Mutational analysis of a nanobody designed against a recombinase domain protein

The target is a resolvase/invertase-type recombinase catalytic domain-containing protein from Dactylosporangium.

Target sequence: MDANLPPLRAVIYLRQMTHVAECAAHADRHGYDTVDTVHDPDGVLLQELLNRAMLGELDVIVTWDYAGLPHNTVPRVELVEQSR

Starting nanobody, numbered sequentially along the chain: QVKLEESGGGSVQTGGSLRLTCAASGRTFSDYLMGWFRQAPGKEREFVSGINWNGDFTGYADSVKGRFTISRDNAKNTVDLQMNSLKPEDTAIYYCAAVHKDSPRGGFRYADYWGQGTQVTVSS

The predicted pose of the binder on its target:
């Protein structure tokens, strides 16, 4: 019997926390399991986040706007400002 | 679909170097995140290195940073792992893996495509 797949695991990544509630609401609407919220104003945590994505520790990065996130990594990146 | 074949394994002394190559057959190689994993006897398979589909982002396990370098050549459909300063702890079967860039699940956790592996043995 094919089992239901678990929810996609999301990390909210923000350089500034001014839109964290909107990103959380986006993740909730899509049924994501938000496993972390990363506040990274200086960008120093980005490399580690992308390494975690390669390892499969998360499925989607949710952010507010088009930041300097590379679009060519796995996981996929969703920009909440553009998805409204 | 993609088929993966590893080569370049062998025996080397501590401090030596080896270069592994993963050759892919099939179309759309440039659509895949590519990576190297390894498994030593009695241990779980562990991530070594990964490279995104156009090569502009690479990742490394802490245990190999500064010693191993991953690269890809999308014209030749290959991914290479240059392994320098090898240690006995690097002894393992090394596997190539691929994940399509449009996969709904993140990363290598759900990789569908694996090679059969190539043995690397590092003696003291």
């Amino acid at each position: 019997m094919d089992a239901n797949l678990p929810p996609l695991r999301a990390v909210i990544y923000l350089r500034q926390m001014t839109h964290v509630a909107e990103c959380a609401a986006h993740a909730d609407r899509h049924g994501y399991d938000t496993v972390d919220t990363v506040h990274d104003p200086d960008g120093v945590l980005l490399q580690e986040l992308l390494n975690r994505a390669m390892l499969g520790e998360l499925d989607v990065i949710v952010t507010w706007d088009y930041a300097g996130l590379p679009h060519n990594t796995v996981p996929r990146v969703e920009l909440v400002e553009q998805s409204r | 679909q993609v088929k993966l074949e590893e080569s370049g394994g062998g025996s080397v002394q501590t401090g030596g170097s080896l270069r592994l190559t993963c050759a892919a057959s099939g179309r759309t190689f440039s659509d895949y995140l590519m990576g190297w994993f390894r498994q030593a006897p009695g241990k779980e398979r562990e991530f070594v290195s990964g490279i995104n589909w156009n090569g502009d982002f690479t990742g490394y396990a802490d245990s190999v940073k500064g010693r191993f370098t991953i690269s890809r050549d999308n014209a030749k459909n290959t991914v290479d792992l240059q392994m320098n300063s090898l240690k006995p702890e690097d002894t393992a079967i090394y596997y190539c893996a691929a994940v399509h860039k449009d996969s709904p699940r993140g990363g290598f956790r759900y990789a569908d495509y694996w090679g059969q592996g190539t043995q690397v043995t590092v003696s003291s």

All structures and effects on binding described here are computed predictions, not laboratory measurements.

The first round concerns N52D, in the binder's CDR2, which leaves predicted binding about unchanged. Asn52 hydrogen bonds to the backbone of target Asn72, whereas Asp52 only grazes target Met54. That hydrogen bond therefore seems to contribute little, and the starting design is retained.

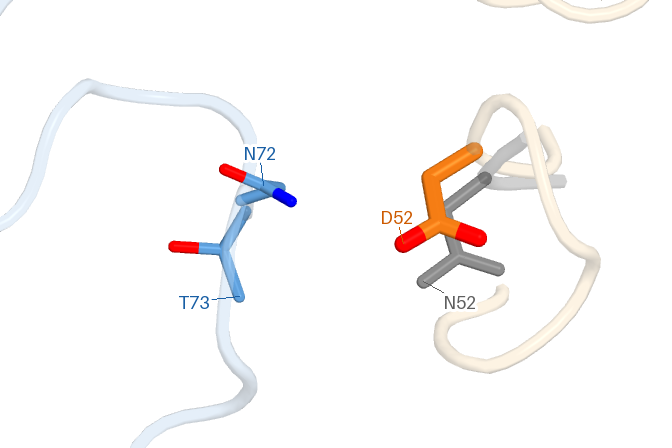
N52D beside target Asn72 and Thr73, with the old side chain in gray, the new one in orange and target residues in blue. These views use one predicted model apiece and draw its polar contacts as dashes; the text counts only contacts that most of the models share.

For N52I with F108L, predicted affinity is improved. Ile52 trades the hydrogen bond for nonpolar contact with target Pro70. In CDR3, Leu108 keeps the phenylalanine's packing and backbone hydrogen bond with target Met54. Binder Arg109 leaves target Gly56 and the like charge of Arg9, and forms a salt bridge with Glu57. Better packing or better charge pairing could explain the gain, but neither mutation can be credited alone. Both are carried forward.

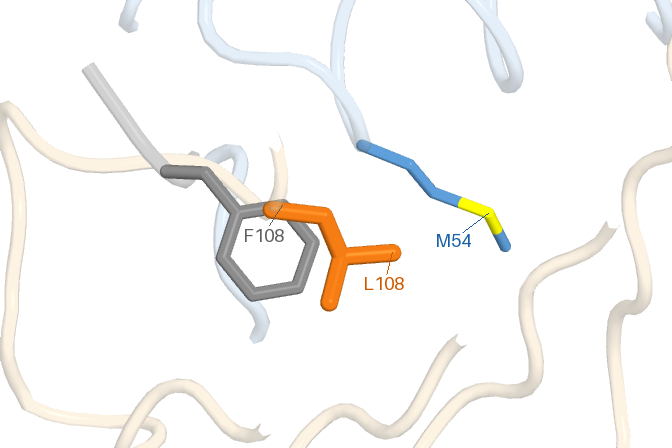
F108L beside target Met54.

The next round examines G59Y, which diminishes predicted binding. Binder Gly59 makes only faint contact, whereas tyrosine rests against the helical target residues Leu50, Asn51 and Met54. However, binder Leu108 stops packing against Met54 and Arg109 loses its salt bridge, suggesting that the ring is accommodated at the expense of other contacts. Gly59 stays.

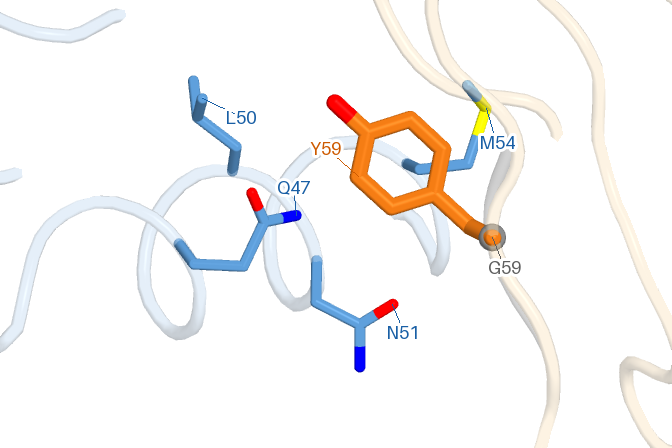
G59Y with target Gln47, Leu50, Asn51 and Met54, the old binder superimposed on the new pose.

L33I and L108N are evaluated together, and the prediction is strongly unfavorable. Both binder leucines lie against target Met54 in the best design so far, but the variant cannot be placed reliably, so its contacts are unknown. A polar amide or a differently branched side chain may suit the methionine poorly. Neither mutation is kept.

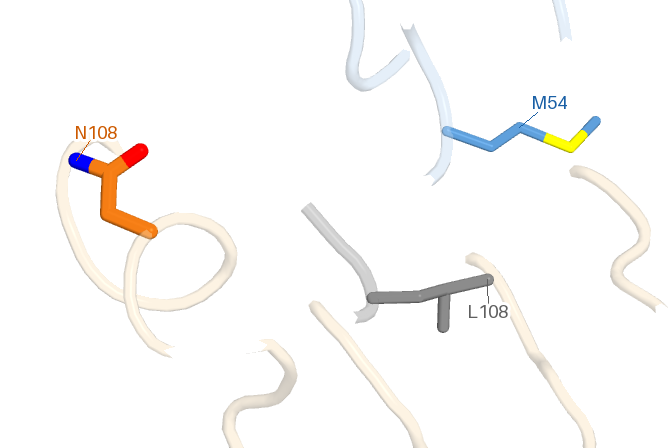
L108N near target Met54, the variant superimposed on the earlier design's pose.

By the model's reckoning, the G50K variant is a far weaker binder than the best design so far. Binder Gly50 scarcely reaches target Met54, and with lysine no dependable binding arrangement emerges. Placing a charge next to a hydrophobic surface is a plausible cause, and the mutation is discarded.

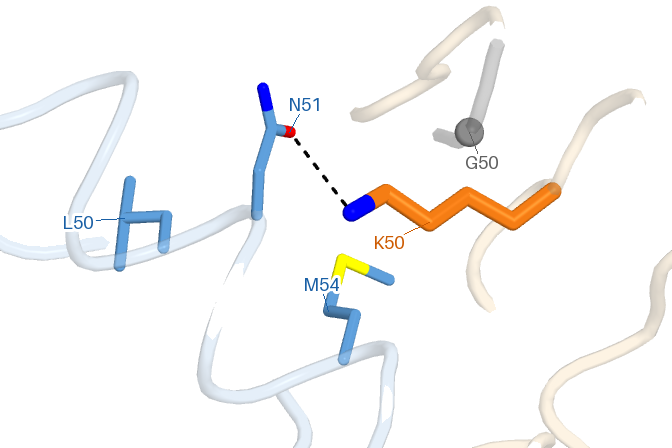
G50K near target Leu50, Asn51 and Met54.

The following round turns to G50W, which greatly helps predicted binding. Where glycine offered almost nothing, the indole covers target Leu50 and Met54 and hydrogen bonds to Asn51. Binder Phe47 also gains contact with Asn51, although binder Phe57 and Leu108 lose their packing against Leu50 and Met54, respectively. Tryptophan appears to fill a vacant space with a broad nonpolar face and an uncharged hydrogen bond donor, a combination lysine lacks. This becomes the best design so far.

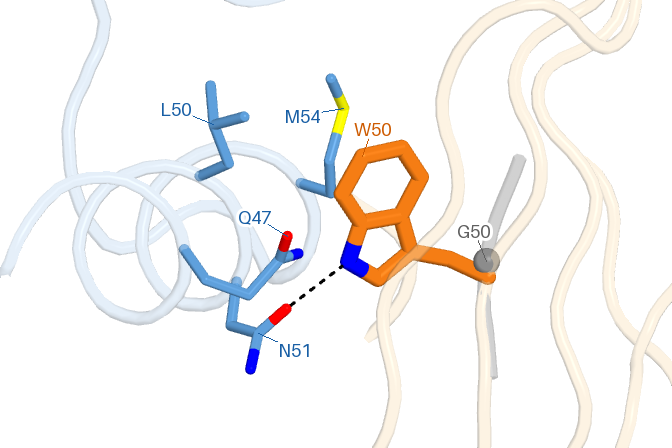
G50W with target Gln47, Leu50, Asn51 and Met54.

For G59N with R109M, computed affinity is severely compromised. Unlike glycine, Asn59 packs against and hydrogen bonds to target Gln47 and Asn51, but binder Tyr60 loses its backbone hydrogen bond to Asn51. Met109 keeps the backbone bond to target Leu55 while giving up arginine's packing there and its salt bridge with Glu57. These losses may outweigh the new contacts, though the two mutations cannot be separated. Both are dropped.

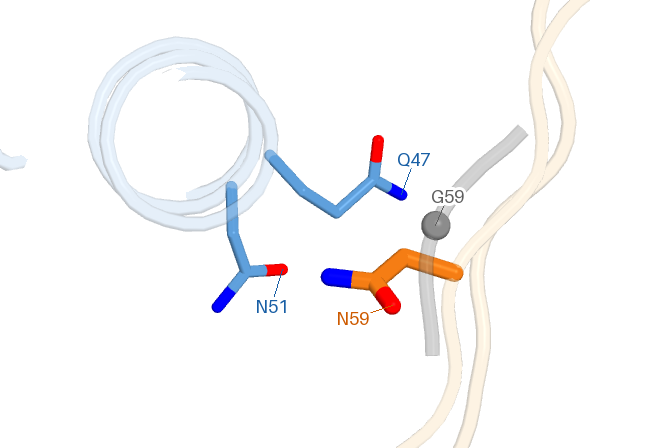
G59N beside target Gln47 and Asn51.

Here K101T, in CDR3, is examined, and modelled binding is enhanced by it. Lys101 only brushes the target loop from Asn72 to Val74, whereas Thr101 settles against Asn72 and Thr73. Binder Trp53 gains a hydrogen bond to the backbone of target His71, and Ile52 exchanges contact with target Pro70 for Met54. A short, uncharged side chain probably fits this loop more closely. The mutation is carried forward.

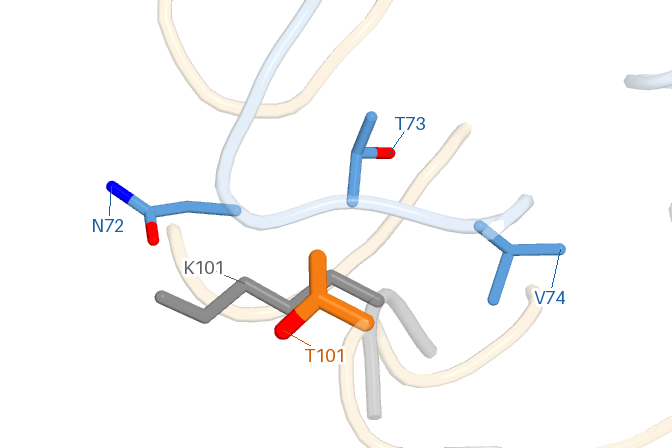
K101T beside target Asn72, Thr73 and Val74.

L108D is evaluated next, and its predicted effect is strongly unfavorable. Binder Leu108 shares a backbone hydrogen bond with target Met54, while the aspartate variant has no trustworthy placement. Aspartate could in principle make the same bond, so the likelier problem is the cost of shielding a carboxylate from water in nonpolar surroundings. Leu108 stays.

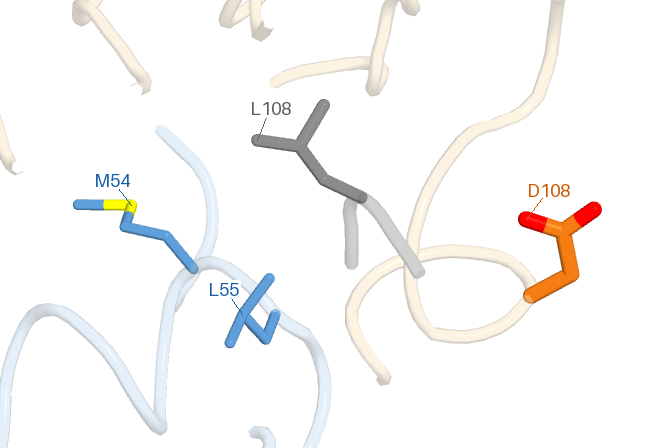
L108D near target Met54 and Leu55, the variant superimposed on the earlier design's pose.

The model rates the F57I variant a weaker binder than the best design so far. In CDR2, Phe57 spans target Leu50 and the loop residues Gly68, Leu69 and Pro70. Ile57 reaches only Pro70, and binder Ile52 loses contact with target Met54. The ring seems necessary to bridge helix and loop, and it is retained.

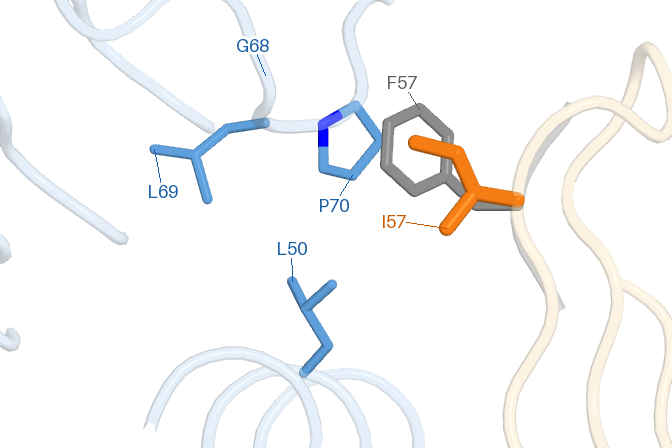
F57I with target Leu50, Gly68, Leu69 and Pro70.

The next round returns to G59Y, now alongside Trp50 and Thr101, and it hurts predicted binding. Tyrosine lies against target Gln47 and Asn51, which glycine hardly meets, but binder Phe37, Ile52 and Phe57 lose contact with target Leu55, Thr73 and Gly68, respectively. Again, a local gain appears to disturb the wider fit, and Gly59 stays.

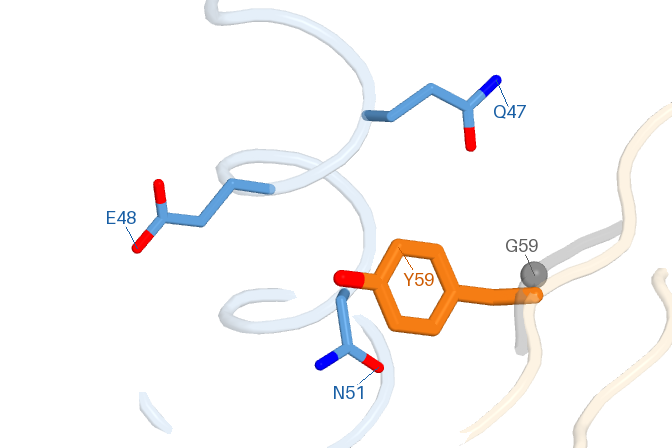
G59Y beside target Gln47, Glu48 and Asn51.

For I52L with G106T, predicted affinity is compromised. Leu52 contacts target Met54 and Thr73 as isoleucine does, and Thr106, like glycine, merely skims the target. The losses lie elsewhere: binder Trp53 gives up its bond to target His71, and both Trp53 and Thr101 stop packing against Asn72. Either mutation might loosen the hold on this loop, and neither is kept.

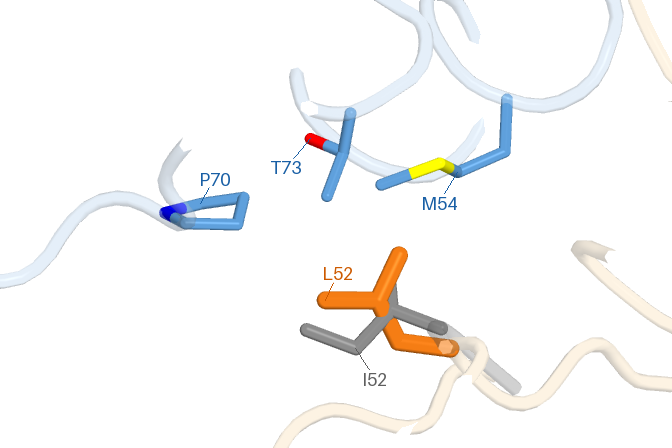
I52L with target Met54, Pro70 and Thr73.

Here L33N and G59Y are examined together, and modelled binding is sharply diminished. In CDR1, Leu33 touches target Met54 and Val74, whereas Asn33 keeps only Met54. Tyr59 packs against target Gln47 and Asn51 and hydrogen bonds to Glu48, but binder Phe37, Trp53 and Phe57 each lose a contact. Since G59Y alone costs less, a polar residue at position 33 probably adds to the damage. The pair is rejected.

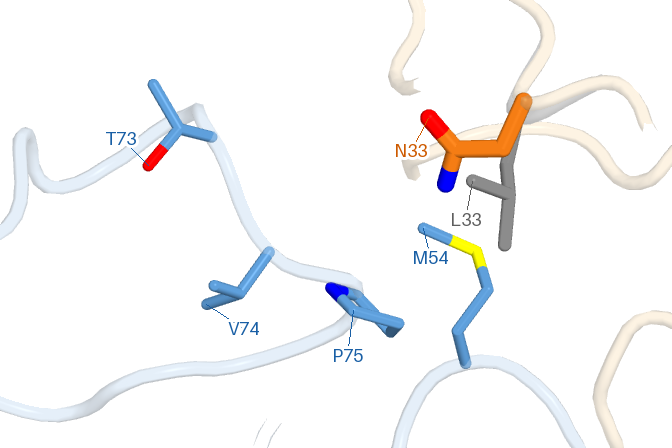
L33N with target Met54, Thr73, Val74 and Pro75.

R105K and L108E are evaluated as a pair, and the prediction is strongly unfavorable. Binder Arg105 lies along target Leu5 and Leu8 and hydrogen bonds to the Pro6 backbone, while Leu108 bonds to the backbone of target Met54. The variant's position is too uncertain to assign contacts. The result echoes L108D, so the acidic residue may be enough to explain it, leaving the effect of lysine unresolved. Neither is adopted.

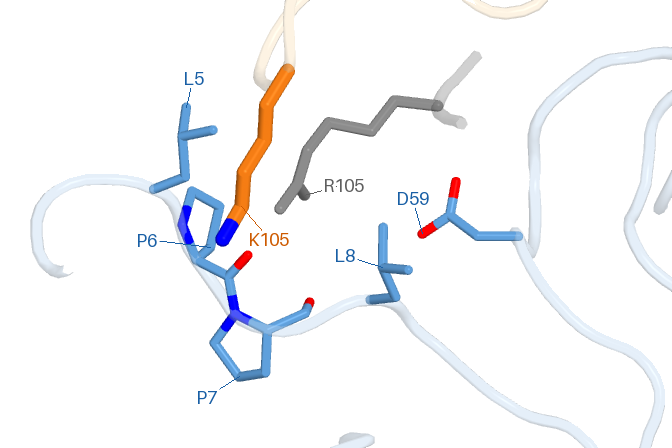
R105K near target Leu5, Pro6, Pro7, Leu8 and Asp59, the variant superimposed on the earlier design's pose.

By the model's reckoning, the L108H variant binds far more weakly than the best design so far. His108 preserves the backbone bond to target Met54 and adds contact with Leu55. However, binder Arg109 loses its backbone bond to Leu55, and Ile52 and Arg105 part from target Met54 and Leu5, respectively. The polar ring may unsettle its surroundings, and Leu108 is retained.

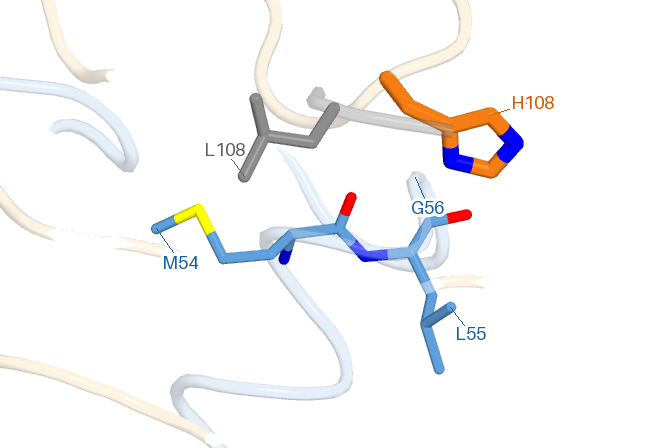
L108H beside target Met54, Leu55 and Gly56.

The next round concerns W50G with G107S, which greatly hurts predicted binding. Gly50 forfeits the indole's packing and hydrogen bond against the target helix, and Ser107, like glycine, makes only marginal contact. The binder shifts: its Phe37 leaves target Leu55, Trp53 loses contacts with target His71 and Asn72, and Arg109 approaches the like charge of target Arg9. Given the earlier gain from G50W, removing tryptophan is the likely main cause, although serine may contribute. Both mutations are discarded.

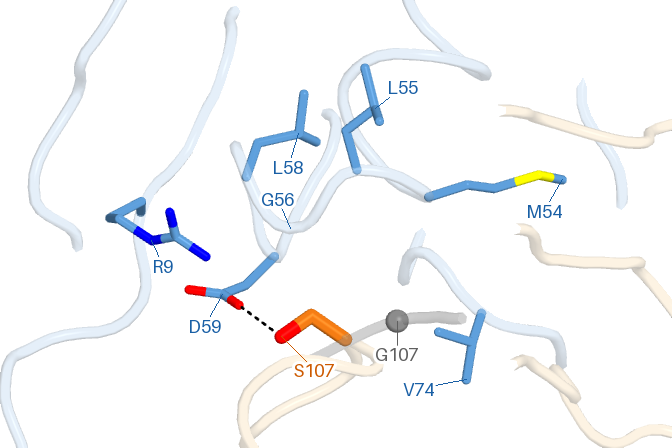
G107S with target Arg9, Met54, Leu55, Gly56, Leu58, Asp59 and Val74.

The best design overall carries G50W, N52I, K101T and F108L. It has a confidently modelled interface and is predicted to bind far better than the starting nanobody.

Final sequence: QVKLEESGGGSVQTGGSLRLTCAASGRTFSDYLMGWFRQAPGKEREFVSWIIWNGDFTGYADSVKGRFTISRDNAKNTVDLQMNSLKPEDTAIYYCAAVHTDSPRGGLRYADYWGQGTQVTVSS

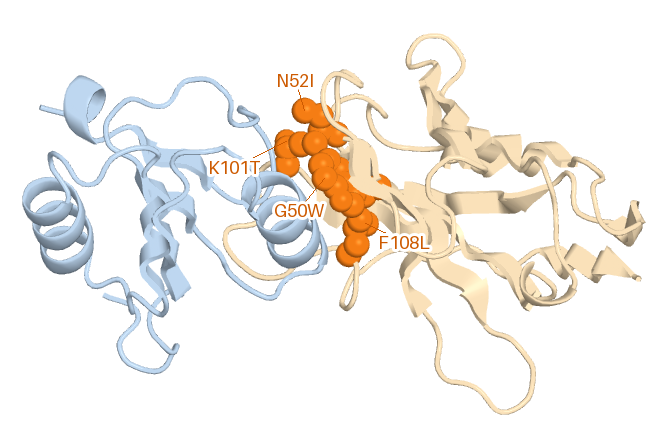
The final complex, with the target in pale blue, the binder in pale orange and side chains that differ from the start as orange spheres.

Taken together, the predictions favor a binder that covers the target's helical Leu50, Met54 and Leu55 with hydrophobic side chains. Tryptophan at binder position 50 gives the clearest gain and also hydrogen bonds to target Asn51, with support from binder Leu33, Phe37, Phe47 and Ile52. Along the target loop from Gly68 to Val74, they favor an aromatic ring at binder position 57 and a compact threonine at 101, with Trp53 bonding to the target backbone. In CDR3, Arg105 holds the target's N-terminal segment, while Leu108 and Arg109 pair with the backbone of target Met54 and Leu55.

The predictions disfavor lysine or glycine at binder position 50, acidic or polar residues at 108, and probably a polar residue at 33. They also favor leaving position 59 as glycine, since every variant with a larger residue there adds local contacts yet is expected to bind less well.